# A nanobody interface with the flavin reductase RutF

The target is RutF, an NADH-FMN oxidoreductase of the flavin reductase (DIM6/NTAB) family from Micromonospora.

Target sequence, possibly a single domain: MNEPPPAPASHQPLRPLWVCRIDAYPWPCADARLHLTAEFRGRTLALTLFLATHYVEALGDLHTIDPELGAPPDSRVLYERFLGWVPVRRHE

Starting nanobody, numbered sequentially along the chain: QVQLQESGGGLVQPGGSLRLSCAASGRTLSNWLRSWFRQAPGKEREFVAVALSSDAQTFYADSVQGRFTVSRDDAKNTVYLQMNSLKPEDTAVYYCAILRFYDDDDKDGYWGQGTQVTVSA

The predicted pose of the binder on its target:
């Protein structure tokens, strides 16, 4: 009788800070990006929509953080963090 | 340029309490997060608690919400974790960390070496 292996730990974001729960880097961290790329293989539009939803949540959450930490990143910097690493389809 | 030393770990019975301290030496990084993570044997490290820049904002893992309290004393460059109602599941090495919130240039931040907390009958 084989028990299924335990699910691998996931690199999920800690809201409202949006750091990785495992490695503490800004989410999506390097490992999260690798896992999401594998999970969404062949489905780049779905990955983009998933990350866009998280981007909108992060934009709202980071504006609730104590301003003594400095201003949150502007929306363009945050967009590049969440979406800028996703391959885009070439137009030719 | 910043060194962290945890203290206050030990052996405690279920339902007991411990208070962890993390003293930082070197320059004060007042705009950085003060946080606690833990790692049980054979498991990945996991987030426990964070205190942002003052006592005004704190956040906790669901598993410790209501039992643990993080606080910081910036005059002493020290962060604390008060742990109440301890359970065997809280057994782990506890690490403090001073992490950068908005910038990943320093990928590792500053971490202590850990203090063991063991909760057993």
């Amino acid at each position: 009788m084989n028990e299924p292996p335990p699910a691998p730990a996931s690199h999920q974001p800690l809201r409202p800070l949006w750091v990785c729960r495992i490695d503490a880097y800004p989410w999506p961290c390097a490992d999260a990006r690798l896992h999401l790329t594998a999970e969404f293989r062949g489905r780049t539009l779905a990955l983009t929509l998933f990350l866009a939803t998280h981007y909108v949540e992060a934009l709202g959450d980071l504006h609730t953080i104590d301003p003594e930490l400095g201003a949150p990143p502007d929306s363009r910097v945050l967009y590049e963090r969440f979406l800028g690493w996703v391959p885009v389809r070439r137009h030719e | 340029q910043v060194q962290l030393q945890e203290s206050g770990g030990g052996l405690v019975q279920p339902g007991g309490s411990l208070r962890l301290s993390c003293a930082a030496s070197g320059r004060t990084l007042s705009n950085w997060l003060r946080s606690w993570f833990r790692q049980a044997p054979g498991k990945e490290r996991e987030f426990v608690a964070v205190a942002l820049s003052s006592d005004a904002q704190t956040f906790y893992a669901d598993s410790v919400q209501g039992r643990f309290t993080v606080s910081r004393d910036d005059a002493k460059n020290t962060v604390y974790l008060q742990m109440n109602s301890l359970k065997p599941e809280d057994t782990a090495v506890y690490y403090c960390a001073i992490l950068r919130f908005y910038d990943d240039d320093d990928k590792d931040g500053y971490w202590g070496q850990g203090t063991q907390v063991t909760v057993s009958a």

All structures here are modeled, and every binding effect is a prediction rather than a measurement.

## The target stretch from L62 to P73

The first variant combines the binder edits S54Y in CDR2 and Y102D in CDR3. S54 only grazes target D66, while Y102 lies against target L62, L69, A71, P72 and P73. This variant is predicted to bind less tightly than the incumbent, the best design so far, which here is the starting nanobody. No reliable pose emerges. Placing a carboxylate against a largely nonpolar patch may be costly, but the added bulk at 54 could also be responsible.

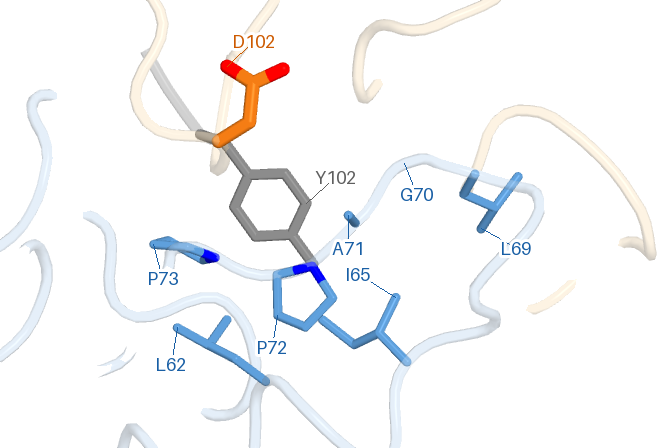
Y102D is shown beside target L62, L69 and A71 to P73, with the old side chain gray, the new one orange and target residues blue. Each close-up shows one of several predicted models, with close polar atoms joined by dashes; the discussion ignores those that don't recur across predictions.

N31F in CDR1 comes with S53H in CDR2. N31 brushes target E68 and L69, and S53 makes a hydrogen bond to target D66. For the binder carrying both, predicted association is disfavored relative to the incumbent. The complex again has no trustworthy placement. Either ring may crowd this edge, and histidine may be unable to reproduce the serine's short-range hydrogen bond.

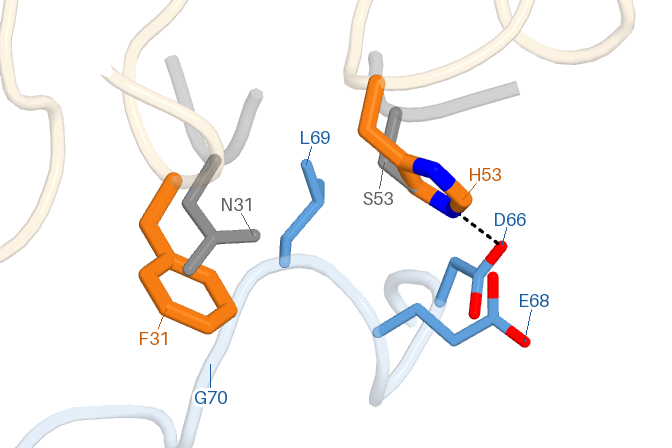
S53H and N31F are shown with target D66, E68, L69 and G70.

N31D alone changes the amide beside target E68 and L69 into a carboxylate. With this edit, computed binding comes out weaker than for the incumbent, and the pose is uncertain. Since size hardly changes, repulsion from target E68 is a plausible cause.

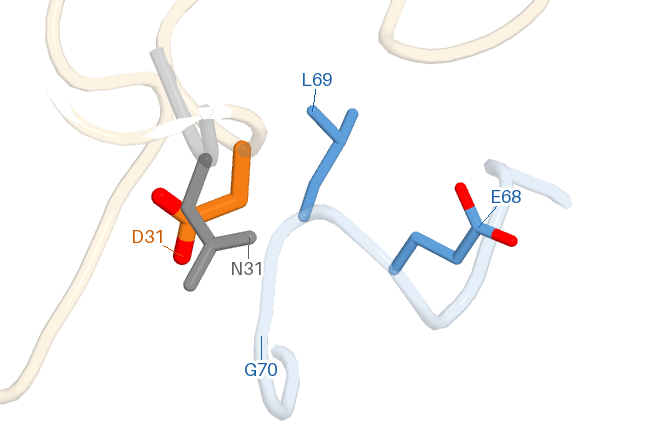
N31D is shown with target E68, L69 and G70.

## The CDR loops and the target's A24 and L69 patches

G109V adds a side chain near the end of CDR3, where glycine has no persistent target contact. The modeled interface is likely better than the incumbent's, and this variant takes its place. V109 rests on target A24 and Y25. Binder E44 gains a hydrogen bond to target S10, and binder W111 reaches target D23. Binder F101 exchanges target I65 for V19, while binder Y102 loses target A71. Valine probably covers nonpolar surface that glycine leaves open, and it may also stiffen the loop.

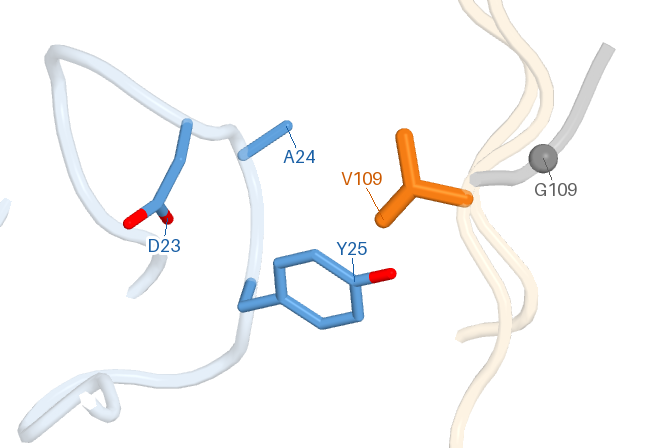
G109V is shown with target D23, A24 and Y25.

N31F is next paired with L52W in CDR2. In the incumbent, N31 touches target L69, and L52 sits against target L17 and L69. The variant is predicted to bind less tightly than the incumbent. F31 spreads across target E68, L69 and G70, while W52 keeps the leucine's partners. Binder F59 shifts from target P16 to L14, and binder F101 loses target V19. The larger rings may displace their neighbors, so broader local contact need not mean a better fit.

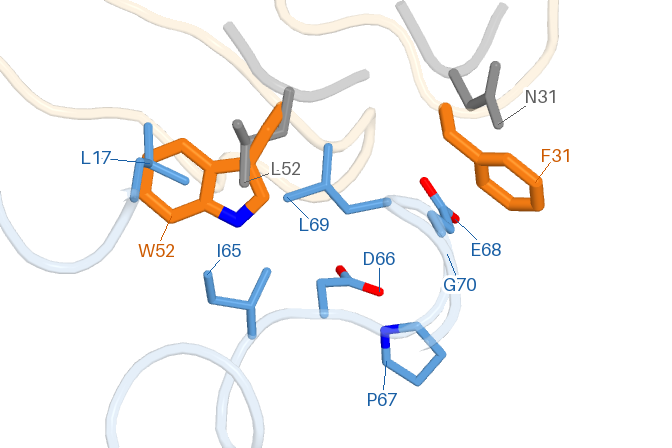
L52W and N31F are shown with target L17 and I65 to G70.

K107L replaces a CDR3 lysine that skims target Y25 and P26. For the binder carrying it, computed association is disfavored relative to the incumbent. No dependable pose is available to explain why. The position may be exposed enough to water that a polar side chain suits it better.

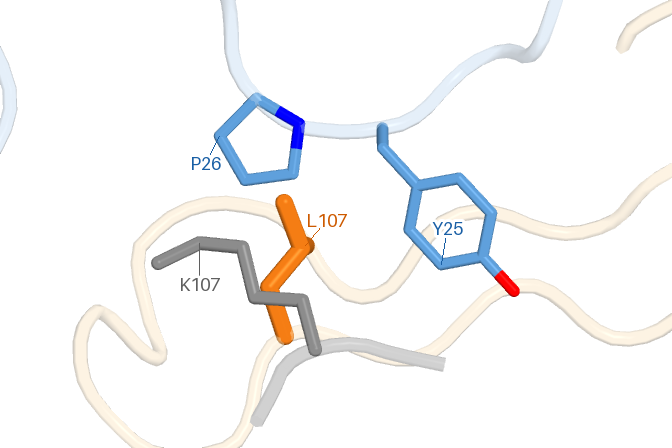
K107L is shown with target Y25 and P26.

## CDR3 and the surface around target L17 and V19

F101Y and D105E both lie in CDR3. F101 contacts target V19, and D105 has no regular partner. With these edits, predicted binding comes out about equal to the incumbent's, so neither is kept. Y101 meets target L17, V19 and L62 and forms a hydrogen bond to the L17 backbone, while E105 stays free. The new bond may only repay the cost of taking a hydroxyl out of water.

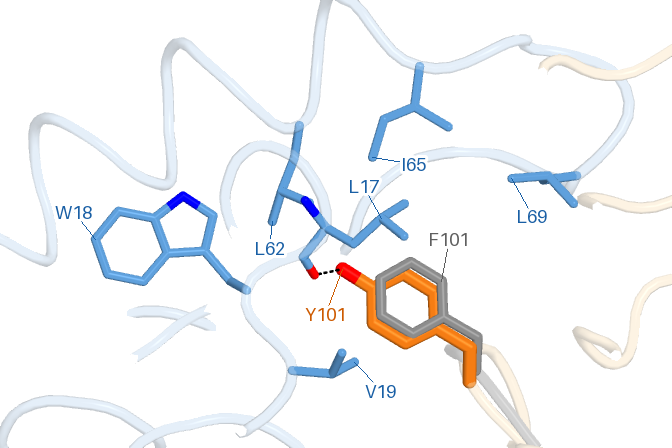
F101Y is shown with target L17, W18, V19, L62, I65 and L69.

L33A shortens a CDR1 side chain resting on target L69, and D55G removes a CDR2 side chain with no lasting contact. The modeled interface is likely as good as the incumbent's, which stays in place. A33 hardly reaches target L69, but binder F101 now does, and G55 remains out of contact. Binder L99 and W111 lose target A24 and D23, respectively. The phenylalanine may partly make up for the missing leucine.

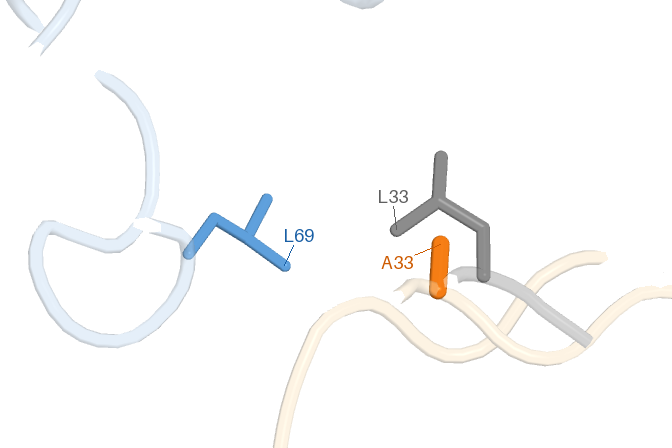
L33A is shown with target L69.

F101Y on its own adds a hydroxyl to the ring beside target V19. This variant is predicted to bind about as tightly as the incumbent and is not retained. Y101 touches only target V19, without the backbone hydrogen bond seen earlier. That bond therefore looks unreliable, and the comparison suggests that D105E also makes little difference.

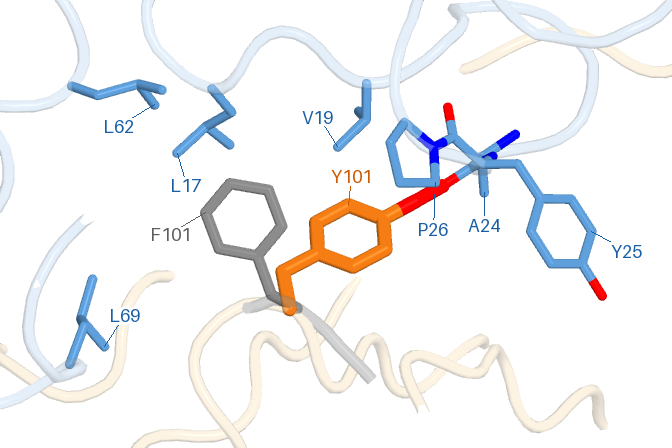
F101Y is shown with target L17, V19, A24 to P26, L62 and L69.

D106E and K107D alter adjacent CDR3 charges. D106 has no consistent partner, and K107 lightly touches target Y25 and P26. For the binder carrying both, predicted association is on par with the incumbent, which is unchanged. D107 settles against target P26, E106 remains free, and binder E44 loses its hydrogen bond to target S10. A positive charge at 107 appears dispensable. Together with K107L, this suggests that polarity matters more there than the sign of the charge.

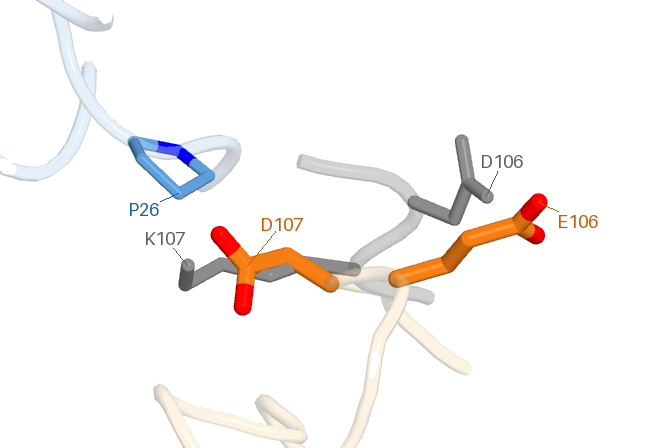
K107D and D106E are shown with target P26.

F101I is combined with D104T, also in CDR3. F101 leans on target V19, while D104 makes no sustained contact. With this pair, computed binding comes out stronger than for the incumbent, and both edits are carried forward. I101 engages target L17 as well as V19, and T104 stays off the target. Binder D108 gains contact with target Y25, while binder L99 loses target A24. A branched aliphatic side chain may fit this nonpolar patch better than a flat ring, although removing the charge at 104 could also contribute.

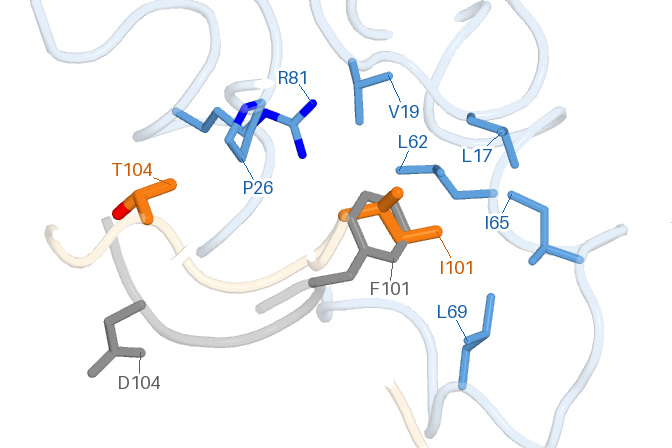
F101I and D104T are shown with target L17, V19, P26, L62, I65, L69 and R81.

## The proline-bearing loops and the neighboring leucines

F59M in CDR2 accompanies Y102F. F59 covers target P16 and L17, and Y102 spans target L69 and A71 to P73. The modeled interface is likely equal to the incumbent's, and the edits are set aside. M59 contacts target L14 and P16. F102 adds target L62, I65 and G70 to the tyrosine's partners, while binder L52 loses target L69. Neither the ring at 59 nor the hydroxyl at 102 seems essential, though opposing effects could cancel.

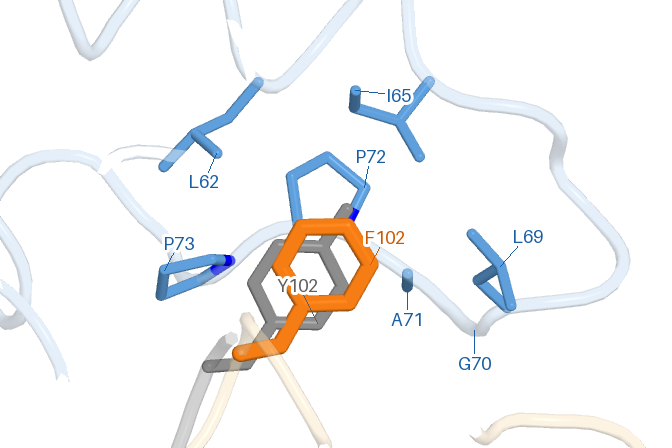
Y102F is shown with target L62, I65 and L69 to P73.

N31L and L52M change two residues that touch target L69, with L52 also reaching target L17. The variant is predicted to bind less tightly than the incumbent. Both new side chains keep the same partners, so the contacts do not explain the loss. As with N31F and L52W, enlarging 31 or reshaping 52 may spoil a close fit.

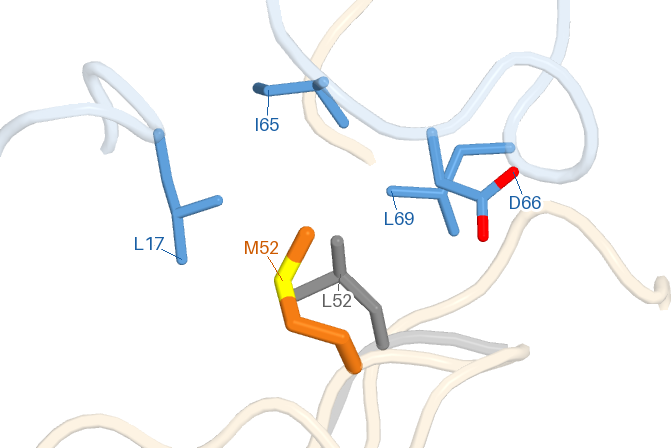
L52M is shown with target L17, I65, D66 and L69.

F59L comes with D108Y in CDR3. F59 lies over target P16 and L17, and D108 is against target Y25. For the binder carrying these edits, predicted association is favored over the incumbent, and both are adopted. L59 keeps the phenylalanine's partners, Y108 covers target Y25 and P26, and binder L52 loses target L69. Aromatic rings often pair well with tyrosine and proline, which makes Y108 a plausible contributor, but its effect cannot be separated from that of L59.

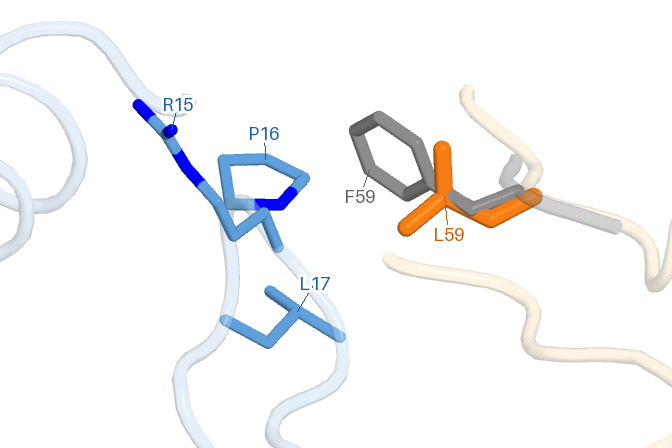
F59L is shown with target R15, P16 and L17.

Y102I and D103Y change neighbors in CDR3. Y102 extends along target L69 to P73, while D103 just reaches target V77. With this pair, computed binding comes out weaker than for the incumbent. I102 retains only target G70, and Y103 finds no stable partner. The isoleucine apparently gives up the ring's coverage without supplying another interaction, and the new tyrosine may add unproductive bulk.

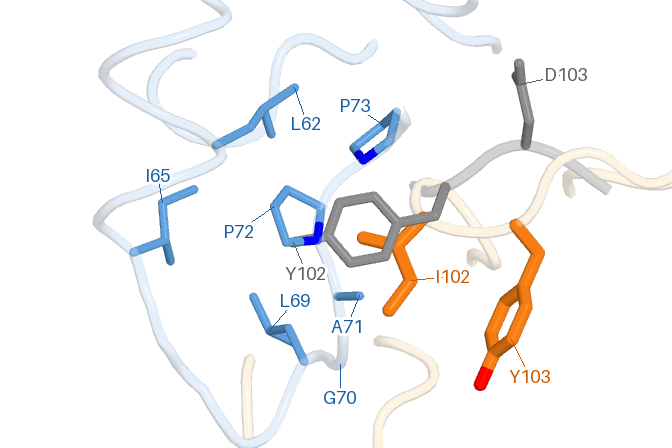
Y102I and D103Y are shown with target L62, I65 and L69 to P73.

V50L enlarges a CDR2 residue touching target L17, and Y108D restores aspartate where tyrosine meets target Y25 and P26. The modeled interface is likely worse than the incumbent's. Both positions keep their partners, leaving the cause unclear. The result fits a preference for tyrosine at 108, but leucine at 50 might equally crowd target L17.

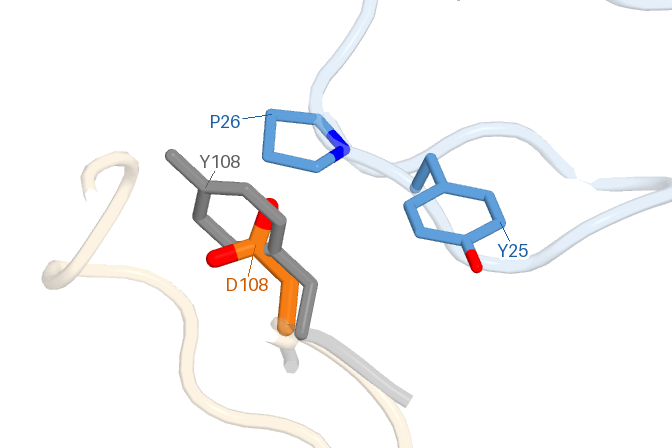
Y108D is shown with target Y25 and P26.

N31G is paired with Y102N. N31 contacts target L69, and Y102 runs along target L69 to P73. The variant is predicted to bind more tightly than the incumbent and replaces it. G31 only brushes target E68 and L69. N102 trades the ring's broad contact for a hydrogen bond to the backbone of target A71, and binder I101 gains target I65. A neutral amide can satisfy exposed backbone without the charge of aspartate, and glycine may relieve crowding or permit a better loop shape. Either edit could account for the gain.

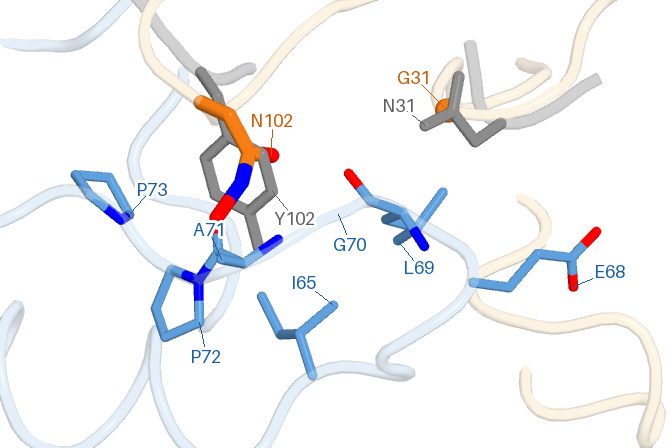
Y102N and N31G are shown with target I65 and E68 to P73.

## The assembled interface

The best design overall carries N31G, F59L, F101I, Y102N, D104T, D108Y and G109V. Its modeled interface is confident, and it is predicted to bind far better than the starting nanobody.

Final sequence: QVQLQESGGGLVQPGGSLRLSCAASGRTLSGWLRSWFRQAPGKEREFVAVALSSDAQTLYADSVQGRFTVSRDDAKNTVYLQMNSLKPEDTAVYYCAILRINDTDDKYVYWGQGTQVTVSA

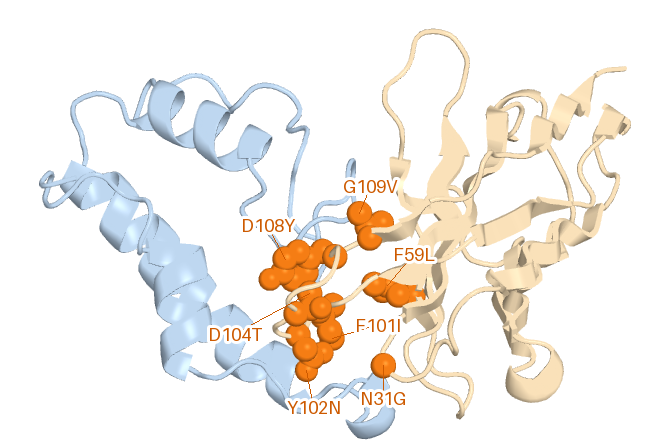
The whole final complex is shown with the target pale blue, the binder pale orange and the side chains that differ from the start as orange spheres.

The predictions favor a binder that surrounds target L17 with aliphatic side chains. Binder L33, V50, L52 and I101 all meet it, with L33 also reaching target L69 and I101 reaching target I65. Beside them, binder L59 covers target L14 and P16. The framework contributes too: binder F47 contacts target L14 and R21 and shares a backbone hydrogen bond with R21, while binder E44 lies against target I22.

Target A24 to P26 favors nonpolar and aromatic cover, supplied by binder F37, Y108, V109 and W111. Valine at 109 is the only improvement isolated by a single edit, so the other retained changes are supported only as pairs.

Along target D66 to P73, the predictions favor small side chains at binder 31 and 53, and either an aromatic ring or a backbone-bonding amide at 102. They argue against aspartate at 31 and leucine at 107. With less certainty, because the edits come in pairs, they also disfavor bulky residues at 31, larger or longer ones at 50, 52, 53, 54 and 103, and aspartate or isoleucine at 102.